# Side-chain changes in a minibinder against an NlpC/P60 protein

The target is an NlpC/P60 domain-containing protein from Neisseriaceae.

Target sequence: MANFKRFFSAALAAFCLMLSGAAQADDLENLIRLQAPQYEPAGGSGGSRPISRSDADDLIGSAMGLLGVAYRYGGSSARTGFDCSGFMQHIFSRSMQISLPRTSAEQARMGEYVSRSNLQPGDMVFFRTMGGGRISHVGLYIGNDRFIHAPRAGKRIEITSLNNKYWKAKYATARRVKKNDPSRFLN

Starting minibinder: MQYYFLDEAKELAEEARKGDKDAAMNLEIMYRWFKKYGLSYFAGYPKEFVEAVRKVFEDYLNQ

Modelled complex:
């Protein structure tokens, strides 16, 4: 039993070093740390409140549970598969009781603008993947420059780096939706 | 019944064994989340599913 823990720790250390050194290990630790807190009911004094860490953790948990679900163009269910914006509709409805609009372009107009440097876990990240300047893709930011999304036909819901060459080049904007944001009631 | 989380973990483990650094990091993210929250999140799932997920992570970490 103690040998398993030591072997596990040694493998983890070697694993982290293979991921380009200590900076990568620190990023991973921060990601895990941001996902750690237990859900707690958000306290409010009557009015709009920001998304708490517990709300973001619930949202990310719903997304994590759907890793590996197939992409399906026009898809909006775990049974048949999701497209990018259908995946977002599902997790926001399930975890935050927010009805997002059907398309990524419409979703990109919800909530408050968030700069790339101010991204927090639970923010929506948007991309222009089809040319012409229109928003055509969306995912859920989970910290440390990573997001969860349904990427395209032939793929499954996956974690992807914002520093990936393709996604970095296609990055457009980000949005933060609050539970009391009037835009969350679009359906 | 399909167990999408398990299938994704298996695929990431295979890609990481081939030297894919992003797959390795993503697998580690899944593992750490599963250890902290996955048992509660998957509480309604069969014990066989939970054990199969543990085995994927353990087999990868023990090589």
């Amino acid at each position: 039993m103690a040998n398993f823990k030591r072997f596990f720790s040694a493998a983890l250390a070697a694993f982290c070093l293979m991921l380009s050194g200590a900076a990568q290990a620190d990023d991973l630790e921060n990601l895990i740390r941001l996902q750690a807190p237990q859900y707690e009911p958000a306290g409010g004094s009557g009015g709009s409140r920001p998304i708490s860490r517990s709300d973001a953790d619930d949202l990310i948990g719903s997304a994590m549970g759907l890793l590996g679900v197939a992409y399906r163009y026009g898809g909006s269910s775990a049974r048949t598969g999701f497209d990018c914006s259908g995946f977002m509709q599902h997790i926001f409805s399930r975890s935050m009781q927010i009805s997002l609009p059907r398309t990524s372009a419409e979703q990109a107009r919800m909530g408050e603008y968030v700069s790339r440097s101010n991204l927090q876990p639970g923010d929506m990240v948007f991309f222009r993947t089809m040319g012409g300047g229109r928003i055509s893709h969306v995912g859920l930011y989970i910290g440390n420059d990573r997001f969860i999304h349904a990427p395209r036909a032939g793929k499954r819901i996956e974690i992807t780096s914002l520093n990936n060459k393709y996604w970095k080049a296609k990055y457009a904007t980000a949005r933060r939706v609050k539970k009391n944001d009037p835009s969350r009631f679009l359906n | 019944m399909q167990y999408y989380f398990l299938d994704e973990a298996k695929e990431l483990a295979e890609e990481a064994r081939k030297g894919d650094k992003d797959a390795a990091m993503n697998l580690e993210i899944m593992y750490r989340w599963f250890k902290k929250y996955g048992l509660s999140y998957f509480a309604g799932y069969p014990k066989e599913f939970v054990e199969a997920v543990r085995k994927v992570f353990e087999d990868y970490l023990n090589q």

However plausible they look, the structures and binding effects described here are computed predictions, not measurements.

## The binder's second helix

The first mutant is I29→W + Y41→L. In the starting binder, I29 rests against target I159, while Y41 lies over the target helix at G61, S62 and G65. The calculation strongly disfavors the pair, and the starting design is kept. No reliable binding mode emerges, so there are no new contacts to read. Tryptophan may be too bulky for its site, or leucine may cover the helix poorly, but the two effects cannot be separated.

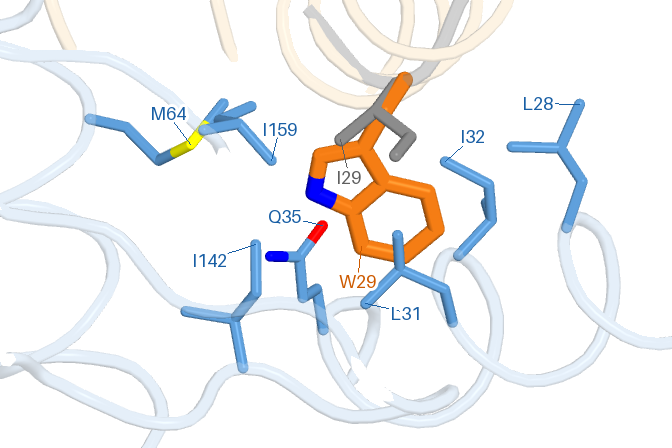
I29→W, laid onto the earlier pose near target M64, I142 and I159, with the old side chain gray, the new one orange and target residues blue. The close-ups each come from a single predicted structure, whose polar contacts are dashed; some don't hold up in repeat predictions, and the text doesn't count them.

Y37→H alters a binder residue that has no stable contact with the target. Predicted binding is essentially unchanged, and the change is dropped. The binder sits differently, with histidine just grazing target D57, probably too lightly to matter.

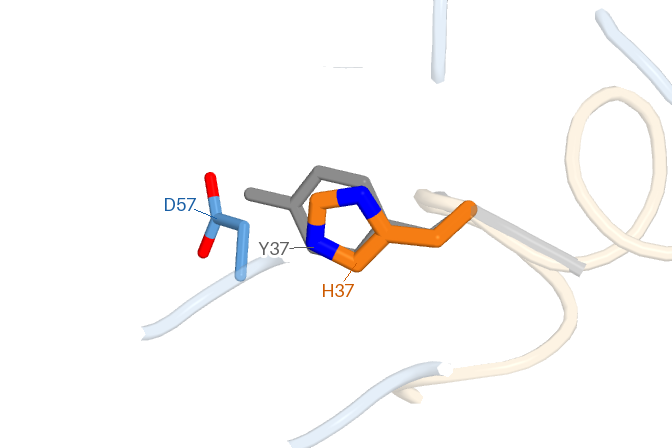
Y37→H beside target D57.

R32→E reverses the charge of a binder side chain that leans on target I32. The predicted effect is neutral, so arginine stays. In the altered pose, glutamate finds no lasting partner, which suggests that the arginine's contact contributes little.

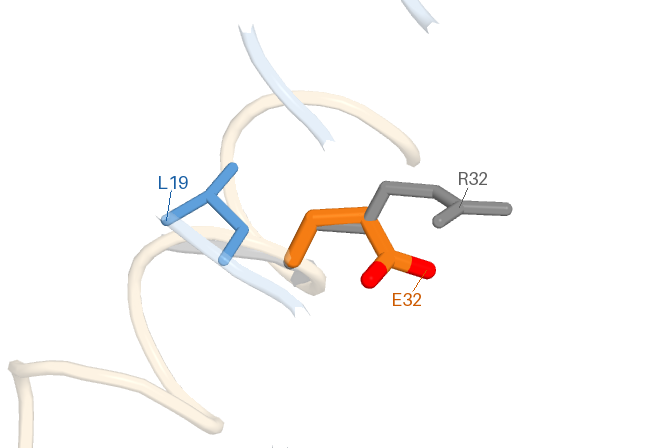
R32→E with target L19.

## The target loop from L67 to V69

E8→Y falls in the binder's first helix, where glutamate lies against target L67 and G68 and forms a salt bridge with target R156. The change is predicted to boost binding greatly, and this mutant becomes the best design so far.

Tyrosine keeps the loop contacts, reaches target E158 and hydrogen-bonds to the backbone of target I159. As the pose shifts, binder I29 meets target R146, and binder R32 leaves target I32. A ring that covers the loop while holding a hydroxyl out to the nearby strand seems to be worth more than the salt bridge it replaces.

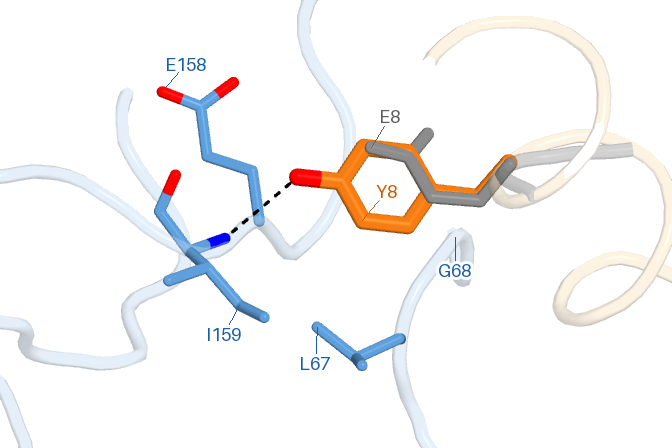
E8→Y among target L67, G68, E158 and I159.

With Y8 carried forward, Q2→N shortens a side chain in the binder's N-terminal loop that has no settled target partner. The calculation is indifferent, and the change is set aside. The pose shifts, and asparagine hydrogen-bonds to the backbone of target G65 and L67 while touching V69. These bonds may only just repay the cost of shedding water and ordering a flexible terminus.

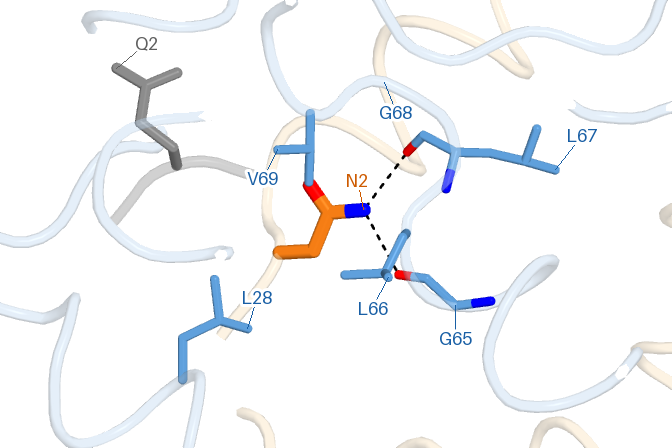
Q2→N along target residues G65 to V69.

F5→L replaces a first-helix ring that rests on target L67. The modelled interface deteriorates, so F5 is retained. Leucine still touches L67 and adds a hydrogen bond between their backbones, but the binder adopts another pose. Phenylalanine's broader, flatter surface probably seats the helix better against this loop.

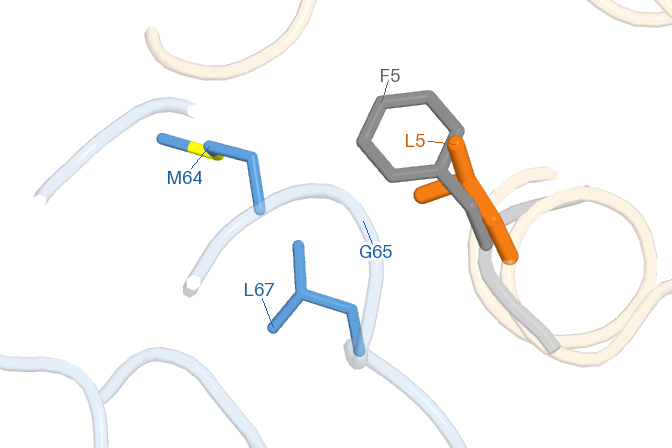
F5→L near target M64, G65 and L67.

## The target surface from R156 to I159

In N26→F + S40→A, binder N26 starts out hydrogen-bonded to target R146 and to the backbone of target I159, against which it also packs. Binder S40 has no regular contact. The predicted effect is strongly negative, and neither change is kept. In a different pose, phenylalanine touches target I159 and T160, while alanine stays unengaged. The likeliest cause is the loss of asparagine's hydrogen bonds, which a phenyl ring cannot replace, although that change is not tested alone.

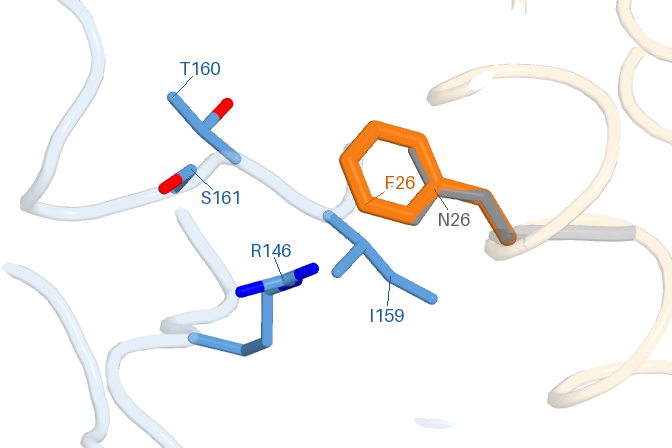
N26→F with target R146, I159, T160 and S161.

Y4→I + Y8→R replaces two aromatic residues on the binder's first helix. Y4 covers target G68, V69 and R156, and Y8 spans from the target loop to E158 and I159. The pair is predicted to diminish binding sharply and is discarded. The model cannot place this binder with any certainty. Losing the ring and hydroxyl of Y8 is a plausible cause, as is bringing a positive charge near target R156, but isoleucine may contribute too.

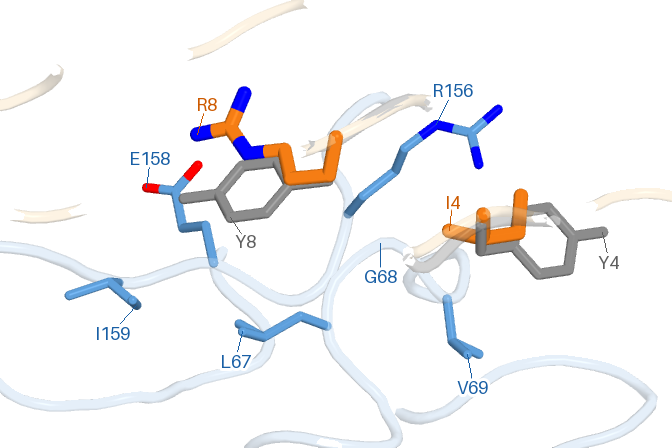
Y4→I + Y8→R, laid onto the earlier pose beside target L67 to V69, R156, E158 and I159.

Y4→G + L39→E removes the side chain covering target G68, V69 and R156, and puts a charge at binder position 39, which has no steady partner. Predicted binding holds level, and the pair is not adopted. The binder repositions, with glycine skimming target L67 to V69 and glutamate remaining free. The Y4 ring thus appears dispensable, which strengthens the suspicion that Y8→R harms the previous mutant.

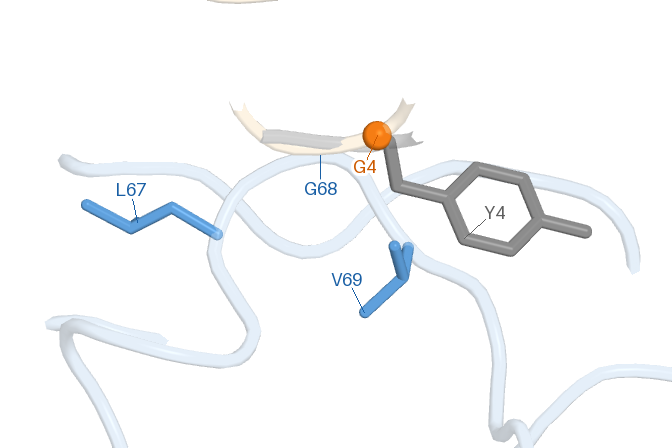
Y4→G next to target L67, G68 and V69.

## The far end of the second helix

S40→E + Y41→R places opposite charges side by side on the binder. S40 makes no lasting contact, and Y41 now rests only on target G65. The modelled interface neither improves nor deteriorates, leaving the best design so far in place. In a changed pose, arginine brushes target G61 and glutamate has no partner. The ring at position 41 seems to be a minor support.

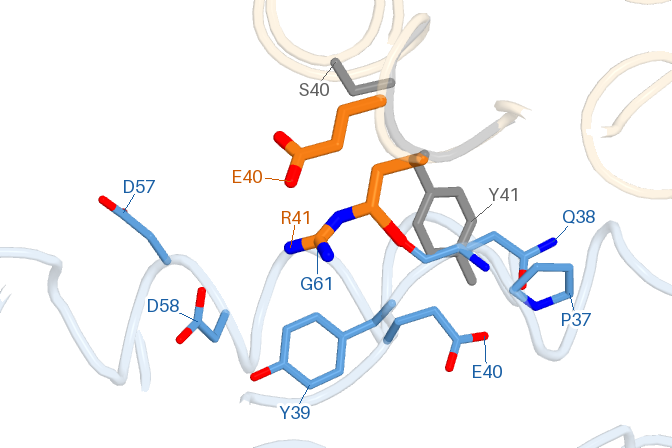
S40→E + Y41→R with target P37 to E40, D57, D58 and G61.

F34→Y adds a hydroxyl to a binder ring that does not consistently reach the target. The calculation shows no real preference, and F34 stays. Tyrosine makes no stable contact either. The pose shifts and binder M30 loses its contact with target M64, apparently at little net cost.

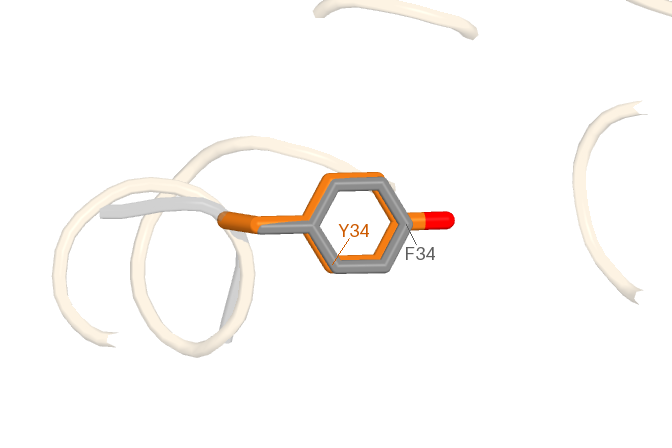
F34→Y, with no target residue close enough to be drawn.

S40→N + R54→Q changes the binder's second and third helices at positions with no persistent target contact. The predicted effect is negligible, and both changes are left behind. After a shift in pose, asparagine lightly touches target P37 and E40, and binder Y45 settles against target I32. These contacts lie outside the main site and seem to add little.

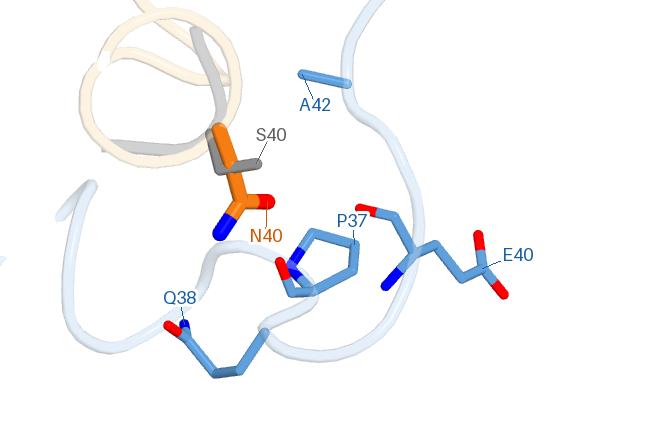
S40→N near target P37, Q38, E40 and A42.

F34→I + K35→G also involves binder residues that lack a steady hold on the target. The modelled interface deteriorates severely, and the pair is rejected. The binder docks differently, with glycine only grazing target L31 and Q35 and isoleucine unengaged. The contacts do not explain the loss. Glycine tends to destabilize helices, and isoleucine fills space differently from an aromatic ring, so the binder's own structure may suffer.

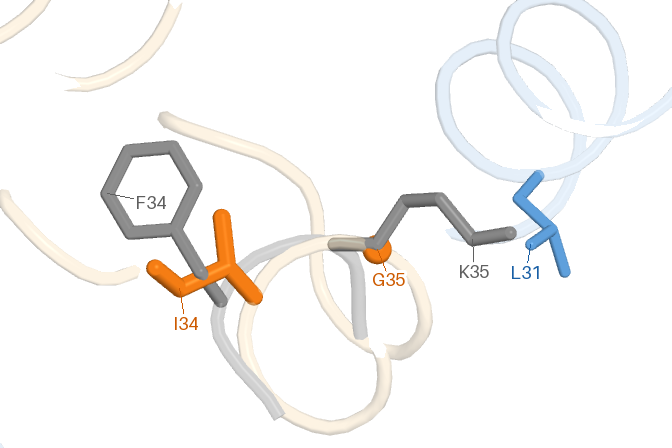
F34→I + K35→G with target L31.

## The target strands bearing R146 and I159

Y8→H + D22→A alters the binder tyrosine bonded to the backbone of target I159 and the aspartate that forms a salt bridge with target R146. This mutant is heavily disfavored by the calculation and goes no further. In the new pose, histidine still contacts target L67, G68 and E158 but lacks the backbone bond, perhaps because it is too short. Alanine loses touch with R146. Either missing polar link, or both, could account for the result.

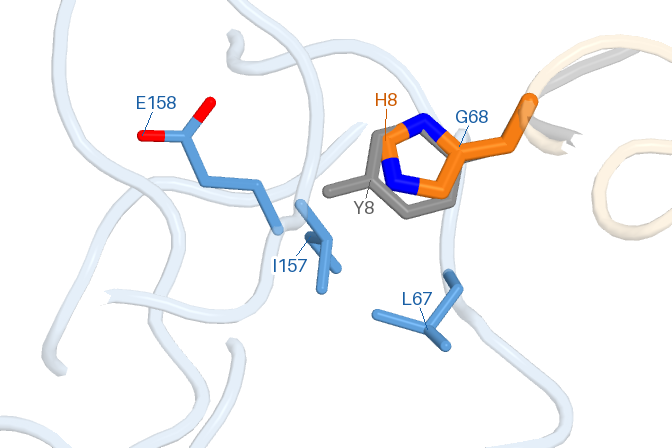
Y8→H among target L67, G68, I157 and E158.

M25→Y + N26→Q enlarges neighboring binder residues. M25 lies against target R146, while N26 hydrogen-bonds to that arginine and to the backbone of target I159. The changes are predicted to diminish binding greatly, so both original residues remain. The pose changes, and tyrosine touches target Q24 and R146, hydrogen-bonding to the latter. Glutamine merely rests on target E158. Both replacements tried at position 26 lose its hydrogen bonds, suggesting that asparagine's exact reach matters, though each comes with a second change.

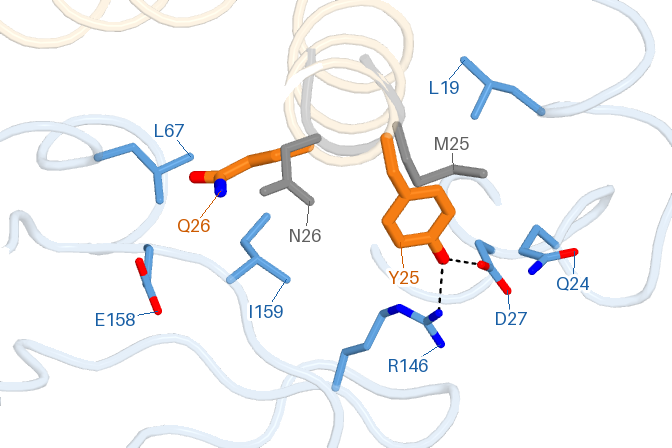
M25→Y + N26→Q with target Q24, R146, E158 and I159.

## Target D57 and the binder's N terminus

Y37→N + L39→E returns to the far end of the second helix. In the best design so far, binder Y37 hydrogen-bonds to target D57, and L39 has no regular partner. Predicted binding stays about the same, and the pair is not retained. The pose shifts, and neither new residue holds on to the target. The bond to D57 appears to be worth little, perhaps because water can replace it.

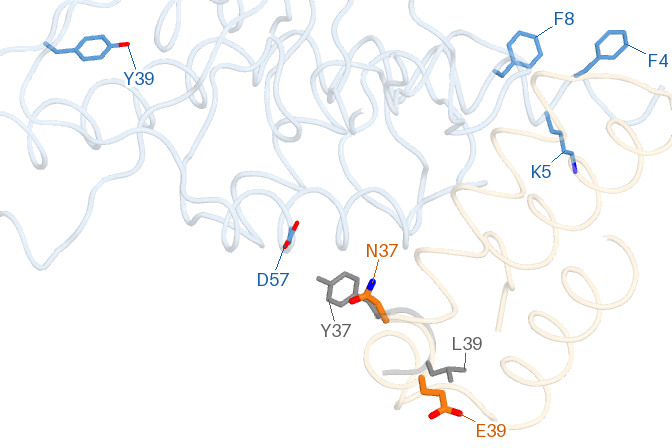
Y37→N + L39→E with target F4, K5, F8, Y39 and D57.

Q2→N + Y4→G combines two changes seen in separate mutants. Binder Q2 has no stable contact, and Y4 lies across target G68, V69 and R156. The modelled interface improves, making this the best design so far, with N2 and G4 joining Y8.

In a different pose, asparagine again bonds to the backbone of target G65 and L67 and touches V69, while glycine only skims target L67, G68 and R156. Q2→N alone is neutral, as is Y4→G alongside L39→E, so the benefit seems to depend on the combination. Removing the bulky ring may let the terminus settle where asparagine's bonds form with less strain.

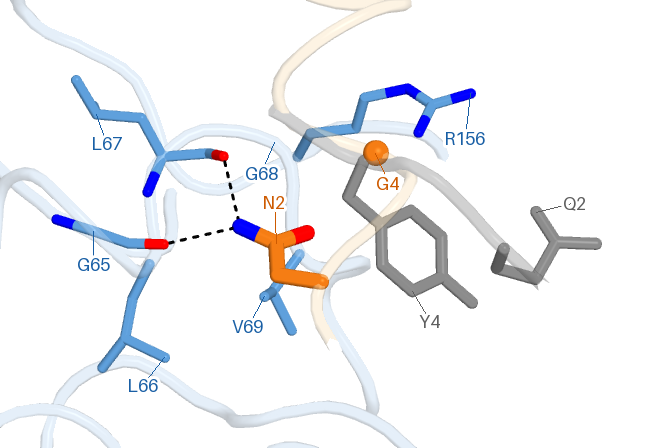
Q2→N + Y4→G along target G65 to V69 and R156.

On this new background, Y37→K + L61→F changes binder Y37, which no longer has a steady target contact, and L61 in the third helix, which also has none. The predicted effect is positive, and both changes are kept. Lysine comes just within reach of target D57 and D58, and phenylalanine has no lasting target contact. The pose shifts, and binder D7 loses a salt bridge with target R156. Lysine may benefit from attraction to the acidic patch, or phenylalanine may improve packing within the binder, but the sparse contacts cannot assign the credit.

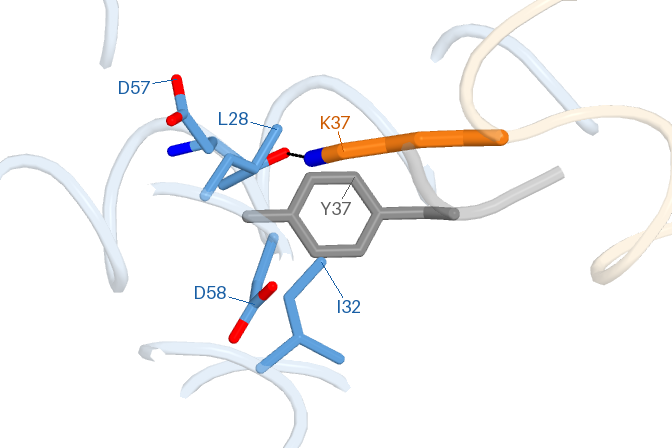
Y37→K with target L28, I32, D57 and D58.

## The interface as a whole

The best design overall carries Q2→N + Y4→G + E8→Y + Y37→K + L61→F. The calculation strongly favors it over the start, and its interface is modelled with confidence.

Final minibinder: MNYGFLDYAKELAEEARKGDKDAAMNLEIMYRWFKKKGLSYFAGYPKEFVEAVRKVFEDYFNQ

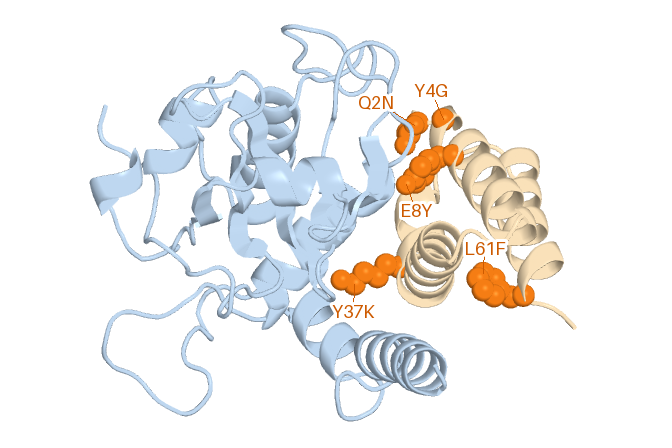
The final complex, with the target pale blue, the binder pale orange and the side chains that differ from the start shown as orange spheres.

The predictions favor a binder that covers the target's L67 loop and hydrogen-bonds to exposed backbone nearby. The clearest preference is for tyrosine at binder position 8, linking that loop to target I159. Phenylalanine is preferred to leucine at position 5, and asparagine at position 2 helps when paired with glycine at position 4.

On the second helix, the favored design keeps the short amide of N26 bonded to target R146 and I159, and the acidic D22 paired with R146, against which binder M25 rests. Binder I29, M30 and W33 lay nonpolar surface around target M64, while E11 on the first helix pairs with target R156. These roles rest mainly on modelled contacts and paired changes. Binder positions 32, 37 and 39 to 41 appear more tolerant, and lysine at 37 is favored together with phenylalanine at 61.

The predictions argue against combinations that give up the polar links of binder Y8, D22 or N26, even when the replacements still touch the target. They also counsel caution with a bulky residue at position 29, and with losing the ring at 34 while placing glycine at 35.